Antibody Fv variants against a Streptomyces PqqD family protein

Target, a PqqD family protein from Streptomyces: MVLHSIRRTARRTGGERPPQKAVVEGLRAEPDLMAKVLPDGRLDLFSPRTGIRHRCGPLGTSMWIALQQNDWDPGRAAAELAPLWGGDEEGIRAELNGWVGEFLAAGLLTIRPH

Starting Fv, numbered sequentially along each chain: VH: QVQLQESGPGLVKPSETLSLTCTVSGFPIESSFLHWVRQAPGKGLEWLGVILLGPLTNYNTPFTSRLTISVDTSKNQFSLKLSSVTAADTAVYYCARSRSGAFEHWGQGTLVTVSS VL: EIVLTQSPDFQSVTPKEKVTITCRASQSVGYYLHWYQQKPDQSPKLLIKHADTLHSGIPSRFSGSGSGTDFTLTINSLEAEDAATYYCQQSRKSPRTFGQGTKLEIK

Folding the sequences together gives this model.
Amino acid sequence: MVLHSIRRTARRTGGERPPQKAVVEGLRAEPDLMAKVLPDGRLDLFSPRTGIRHRCGPLGTSMWIALQQNDWDPGRAAAELAPLWGGDEEGIRAELNGWVGEFLAAGLLTIRPH
Amino acid sequence: QVQLQESGPGLVKPSETLSLTCTVSGFPIESSFLHWVRQAPGKGLEWLGVILLGPLTNYNTPFTSRLTISVDTSKNQFSLKLSSVTAADTAVYYCARSRSGAFEHWGQGTLVTVSS
Amino acid sequence: EIVLTQSPDFQSVTPKEKVTITCRASQSVGYYLHWYQQKPDQSPKLLIKHADTLHSGIPSRFSGSGSGTDFTLTINSLEAEDAATYYCQQSRKSPRTFGQGTKLEIK
């Protein structure tokens, strides 16, 4: 499966909401996943264990890095991305949740107990 | 063991370009949210901008025409260039790394004085 | 741009007292509000992230609370080493902004 870049879509959200913990506990990258930043700033992901290969566009690259740097928690990752993308945290969080699902389906992420 | 350290000239003439480098260690620079923040003498903190992987940048509005942030992953460095400086740009300049929106790691800061 | 207004600007305090510093945002920042301590000639140091989460290595006498627009940093039983300037910072929206600072001095 190949993940392609998706243009970020800002969403309007109603009212104030407190931040929430990630709903998927134990979320982690596939073991031994190799990540390489290409000269054009895209992220190349490869699992030598499974043979899975993905090249992320700029949007997917920023989503992956934001998730990886924030314990795979979409709410915390969205707080990193909001100032960069100009959208609100709630809309970016919704997009990140979608990316988590796609990364899981692609075998790039896994769910492991502690 | 995470470290950030600013370097560059401490004195810059008005109308010239202020150029600083931050050398990092203890974390992968290519997958980090990296920032410049400054503090004028006796004043508060001012966020200047962020970079993620060279092509992804965002700058504070007053600086969009004068500021460039760039990264050199082979040297573990990222840089600030601020053109057309005035005395108002005199400040301590910090590099910083954020996680979850918070600035968890800071350099020691370097004072840059703009003096005619 | 989200403006953060701290109160008070300055406070002279006695050791072992409880100190409360407030930060008010011009629009909601949810829980994306962080607190820093800065001593003279030093870089800022993260104390509290996400309104109420104590950063690793920070003494438990520091705590934070609030959400939306109203936030509080509390120092229970102040120690002499806590003399510093304290800043709040929001990460909900670009640009990232800081409060103007609250300077604490020890009597």

All structures and outcomes described here are computed predictions, and none is an experimental measurement.

Mutant 1. Heavy F33→H ranks worse than the starting design, which serves as the first template. In CDR-H1, the phenylalanine rests against target A66, E80, L81 and L84, a largely nonpolar helical patch. With histidine, the complex has no reliable predicted arrangement, so there are no new contacts to compare. A smaller, more polar ring probably suits this patch less well. The template is unchanged.

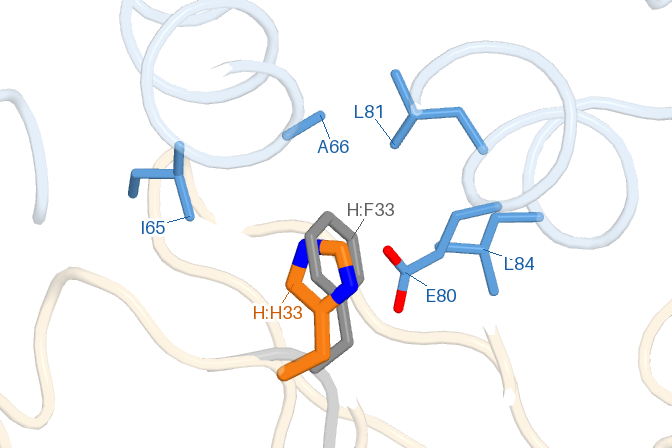
Heavy F33→H beside target A66, E80, L81 and L84, with the old side chain in gray, the new one in orange and target residues in blue. Only one of the repeated predictions is pictured each time, with dashes for its possible hydrogen bonds; the description keeps to bonds found in a majority of the models.

Mutant 2. Light R92→Y leaves computed binding about level. The CDR-L3 arginine only grazes target E89, whereas tyrosine lies against it more fully. Elsewhere, heavy L53 loses its contact with target V37. Trading a positive charge for a ring beside this glutamate brings no net benefit, and the substitution is not kept.

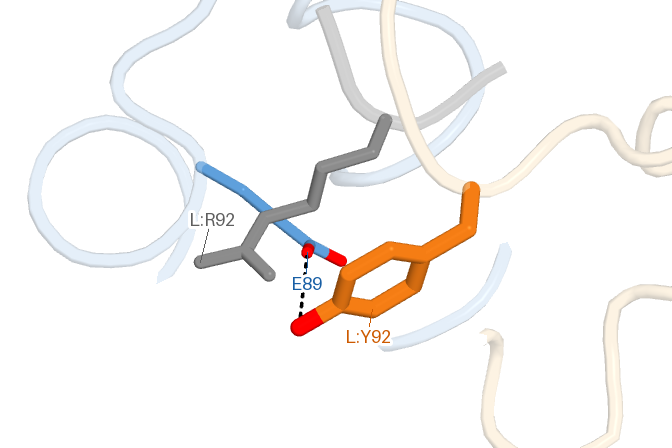
Light R92→Y beside target E89.

Mutant 3. With heavy S32→T, the modelled interface improves greatly. Serine at this CDR-H1 position hardly reaches target Q69, but threonine forms a hydrogen bond to it. The pose also shifts: heavy L53 gains target T61 and S62, and the backbones of heavy S100 and target Q69 become hydrogen bonded. In exchange, heavy S31 and L52 lose target I65, and heavy F33 loses target L81. Serine and threonine both carry a hydroxyl, so the added methyl may help by holding that group in a useful orientation, though the new pose may contribute as well. This mutant becomes the template.

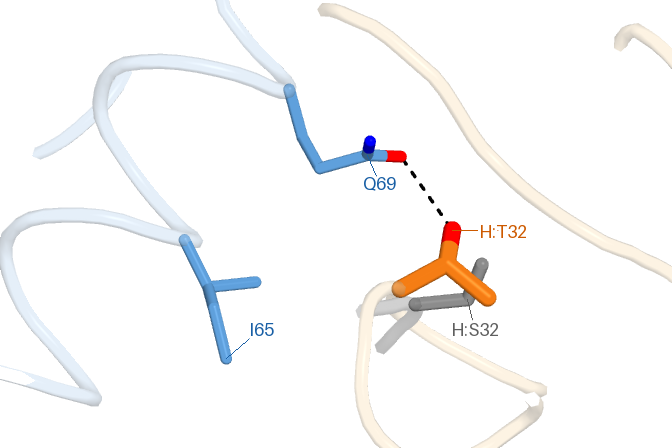
Heavy S32→T with target I65 and Q69.

Mutant 4. Heavy L53→F sends computed binding sharply down. The CDR-H2 leucine spans target V37, T61, S62 and I65, and phenylalanine retains only V37. Heavy S100 loses its hydrogen bonds to target D71 and the Q69 backbone, and light D52 loses a salt bridge to target K21. New contacts, including heavy F33 with target L81 and heavy R99 with the target Q69 backbone, do not compensate. In this template, the larger ring apparently cannot settle where leucine sits. The template keeps leucine.

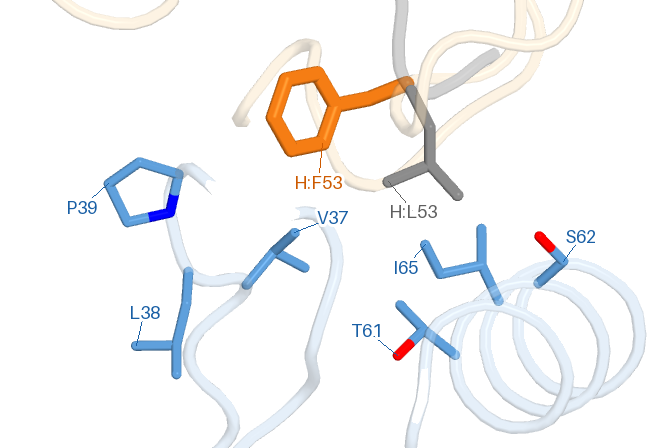
Heavy L53→F among target V37, T61, S62 and I65.

Mutant 5. Heavy L52→F makes the modelled interaction stronger. Leucine at this CDR-H2 position contacts only target L84, while phenylalanine also reaches S62, I65, A66 and L81. The broad ring plausibly fills nonpolar space between these helical stretches that leucine leaves open. Heavy T32 now lies against target Q69 and heavy S100 hydrogen bonds to target R76, although heavy L53 loses target V37 and T61. The substitution joins heavy T32 in the template.

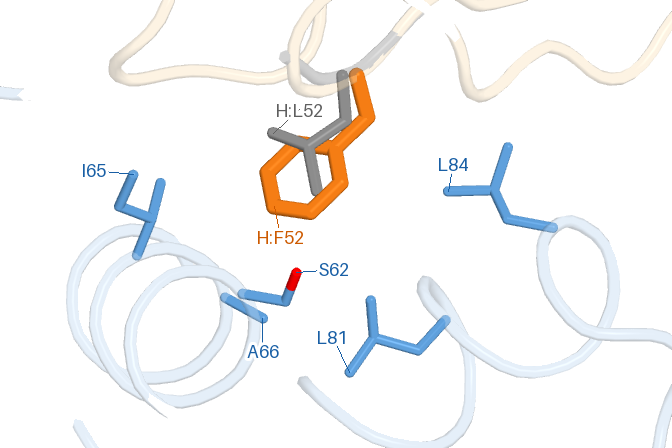
Heavy L52→F with target S62, I65, A66, L81 and L84.

Mutant 6. After heavy R99→I, the modelled interface deteriorates. The CDR-H3 arginine forms a salt bridge with target D71 and donates a hydrogen bond to the backbone of target Q68. Isoleucine can do neither and merely brushes target Q69. Nearby hydrogen bonds from heavy R97 to target Q69 and from heavy S100 to target R76 also disappear. This polar part of the site seems to call for arginine's reach and charge, and the template retains it.

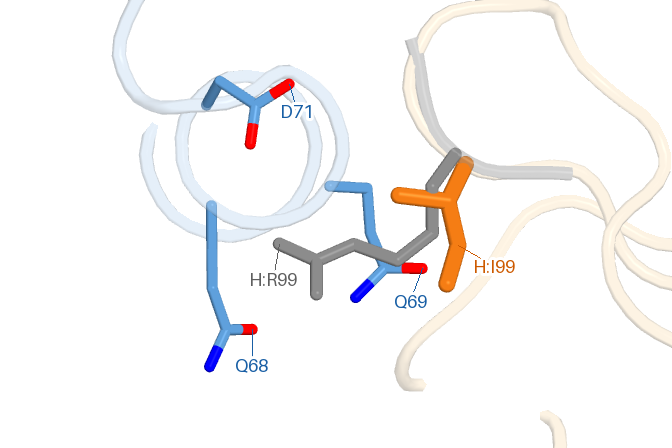
Heavy R99→I near target Q68, Q69 and D71.

Mutant 7. Light R96→M ranks far worse. In the template, this CDR-L3 arginine makes a salt bridge with target E80. Methionine is also long and flexible but has no charge, and the mutant cannot be placed on the target with confidence. Loss of the charge pair is the likely cause, although there is no dependable structure to check this against. Arginine stays.

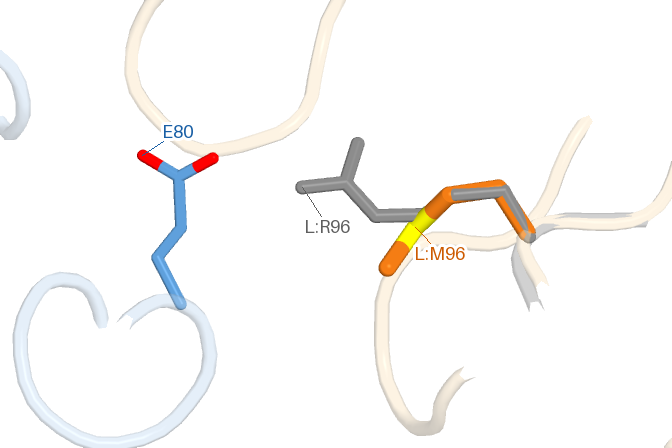
Light R96→M, overlaid on the template's pose, beside target E80.

Mutant 8. Heavy L53→F, now made in the template containing heavy F52, raises computed binding. Here leucine contacts only target S62, whereas phenylalanine covers V37, G41, P58, T61, S62 and I65, reaching across strand and helix. Heavy F27 also comes into contact with target Q69. The same substitution is strongly unfavorable in mutant 4, and the two backgrounds differ only at heavy 52. The ring there may position CDR-H2 so that its neighbor can lie along the target, which shows how the value of a side chain can depend on the one beside it. This mutant is the new template.

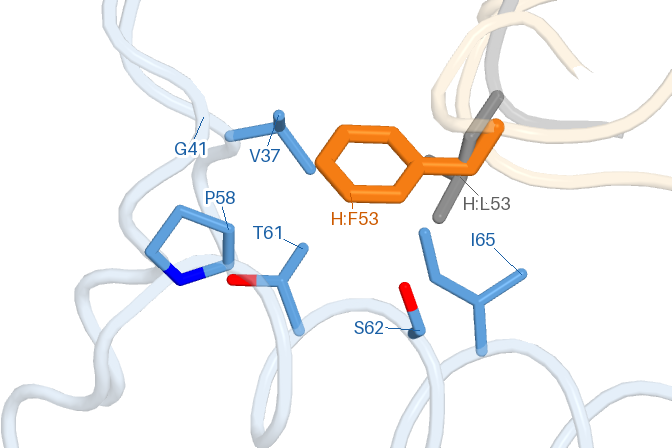
Heavy L53→F with target V37, G41, P58, T61, S62 and I65.

Mutant 9. With light H50→Y, the ranking is essentially unchanged. Both rings at this CDR-L2 position lie against target R76, and tyrosine's extra length and hydroxyl find no new partner. Heavy F27 loses its contact with target Q69. Either ring appears adequate beside the arginine, and the template keeps histidine.

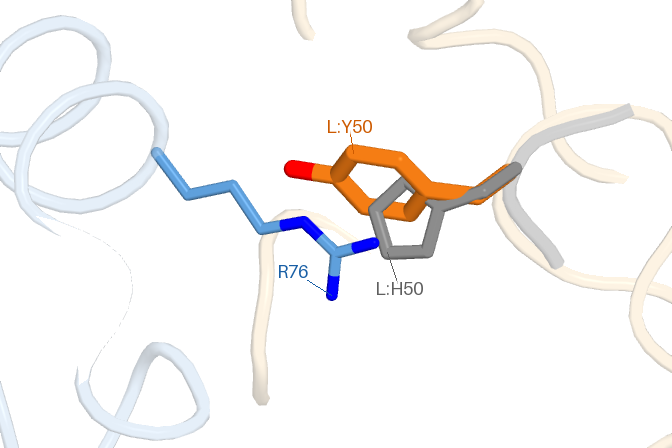
Light H50→Y beside target R76.

Mutant 10. Heavy F27→L has little effect on the modelled interaction. The CDR-H1 phenylalanine touches target Q69, while leucine makes no consistent contact with the target. Mutant 9 loses the same contact without a clear penalty, so it probably contributes little. The substitution is not carried forward.

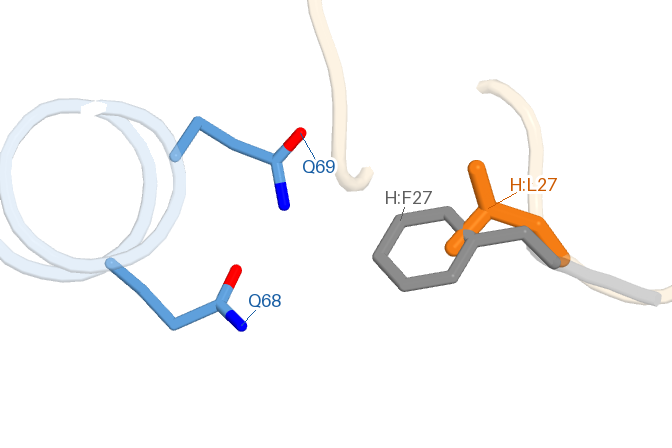
Heavy F27→L near target Q68 and Q69.

Mutant 11. Heavy L56→H makes the modelled interaction much weaker. The CDR-H2 leucine nestles against the nonpolar side chains of target L84 and W85, while histidine only skims S62 and W85. Neighboring contacts rearrange: heavy V50, F52 and F53 gain target L84, W85 and A66, respectively, but heavy F33 loses A66, heavy F52 loses S62 and heavy T32 fits less closely against Q69. A polar ring seems a poor replacement for leucine on this hydrophobic surface. The template stands.

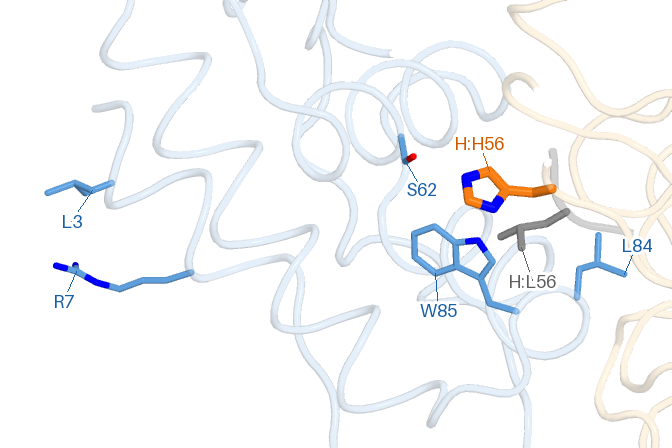
Heavy L56→H with target S62, L84 and W85.

Mutant 12. With light R96→Y, computed binding goes down steeply. The salt bridge to target E80 is gone, tyrosine leans on target L84 instead, and the pose shifts. Heavy F33 trades target A66 for L81, and heavy F52 trades target S62 for W85. Together with mutant 7, this suggests that the positive charge is what matters, since neither a flexible nor an aromatic neutral side chain replaces it. Light R96 is retained.

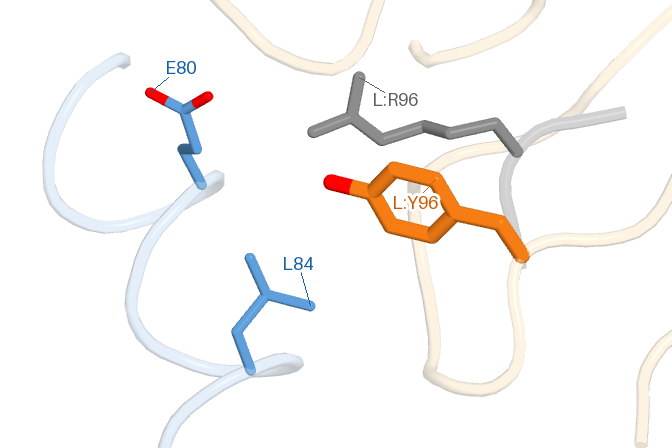
Light R96→Y beside target E80 and L84.

Mutant 13. Heavy F53→N causes the modelled interface to deteriorate severely. The ring's broad coverage of target V37, G41, P58, T61, S62 and I65 gives way to a hydrogen bond with S62. Heavy F27 and T32 lose their packing against target Q69, and light Y32 loses its hydrogen bond to the target G75 backbone, although light Y31 gains one to target R76. A small polar side chain apparently cannot repay the lost nonpolar surface. The template keeps phenylalanine.

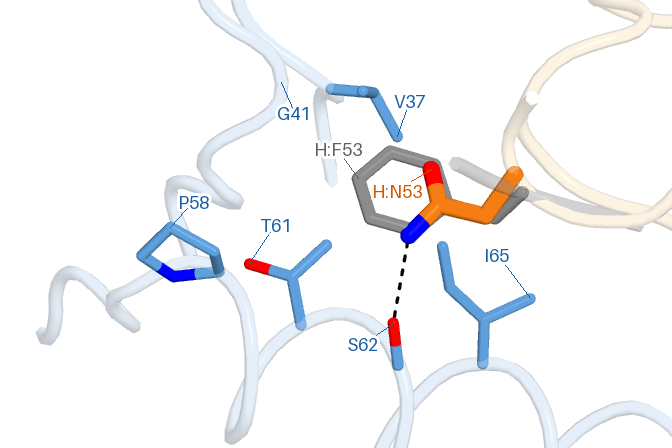
Heavy F53→N among target V37, G41, P58, T61, S62 and I65.

Mutant 14. Heavy F33→G ranks much worse than the template. The phenylalanine at this stage sits against target A66, Q69, E80 and L84, and without it the prediction yields no trustworthy pose. Glycine probably leaves a gap in the interface and may also make CDR-H1 more flexible. The substitution is dropped.

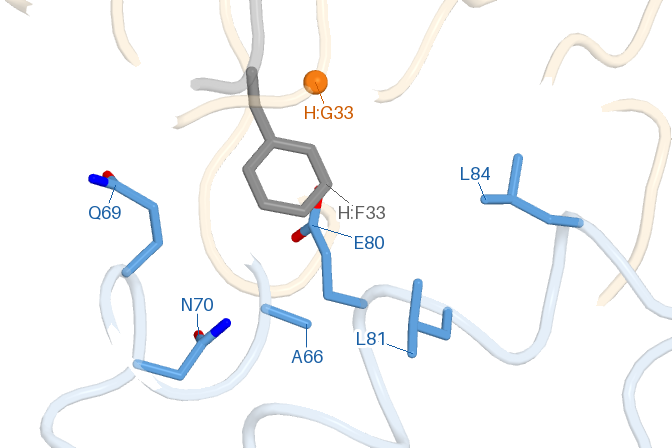
Heavy F33→G with target A66, Q69, E80 and L84.

Mutant 15. After heavy S98→T, computed binding holds about steady. Both serine and threonine at this CDR-H3 position make only glancing contact with target Q69 and E80. Unlike the same exchange at heavy 32, the extra methyl brings no new interaction, and serine remains in the template.

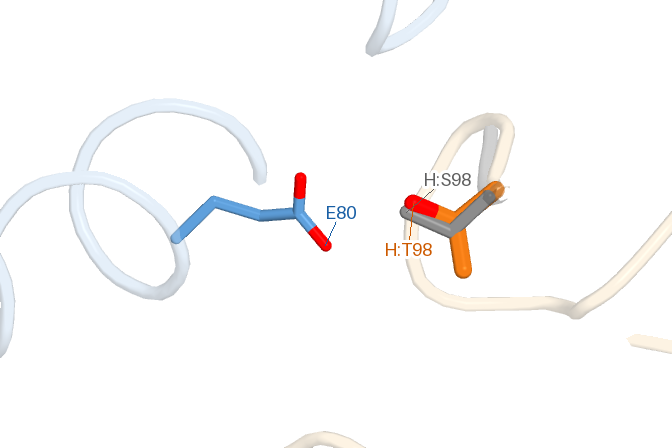
Heavy S98→T near target E80.

Mutant 16. Heavy F33→I greatly weakens the modelled interaction. Isoleucine replaces the ring that contacts target A66, Q69, E80 and L84, and the resulting pose is too uncertain to interpret. Because isoleucine is nonpolar too, hydrophobicity alone seems insufficient. Taken with histidine and glycine, the result points to a need for a large, flat, nonpolar ring. The template is left as it is.

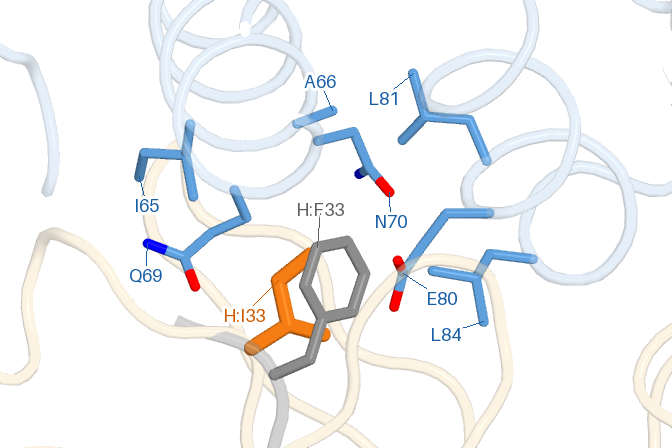
Heavy F33→I beside target A66, Q69, E80 and L84.

The best design in the series is mutant 8, which carries heavy S32→T + L52→F + L53→F. It ranks far better than the starting Fv, and its interface is predicted with confidence.

Final Fv: VH: QVQLQESGPGLVKPSETLSLTCTVSGFPIESTFLHWVRQAPGKGLEWLGVIFFGPLTNYNTPFTSRLTISVDTSKNQFSLKLSSVTAADTAVYYCARSRSGAFEHWGQGTLVTVSS VL: EIVLTQSPDFQSVTPKEKVTITCRASQSVGYYLHWYQQKPDQSPKLLIKHADTLHSGIPSRFSGSGSGTDFTLTINSLEAEDAATYYCQQSRKSPRTFGQGTKLEIK

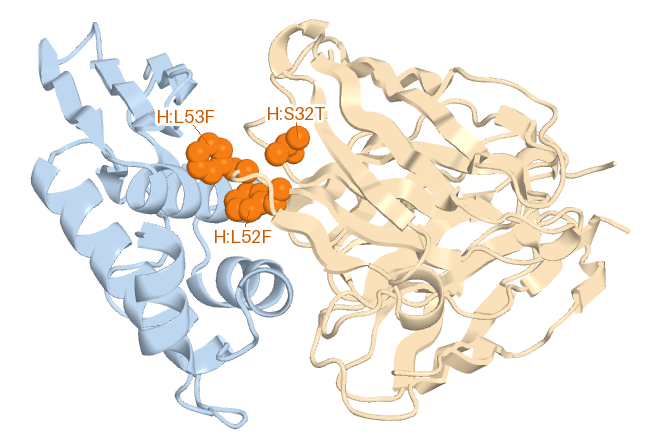
The whole final complex, with the target in pale blue, the Fv in pale orange and the side chains that differ from the start as orange spheres.

Against this target, the predictions favor a hydrophobic heavy-chain cluster over the helical surface around target I65, A66, L81, L84 and W85. Phenylalanine is preferred at heavy 33, 52 and 53, with leucine at heavy 56. The ring at heavy 53 extends the cluster toward target V37 and P58, but it is favored alongside heavy F52 and strongly disfavored alongside heavy L52.

Next to that cluster, the predictions favor specific polar partners: threonine at heavy 32 to hydrogen bond with target Q69, arginine at heavy 99 for target D71 and the Q68 backbone, and arginine at light 96 for target E80. Heavy 27, heavy 98, light 50 and light 92 each tolerate the one alternative tried, with no clear gain. The changes to avoid, judging by computed binding, are replacing either of those arginines with a neutral residue, putting polar side chains at heavy 53 or 56, and exchanging heavy F33 for something smaller, more polar or aliphatic.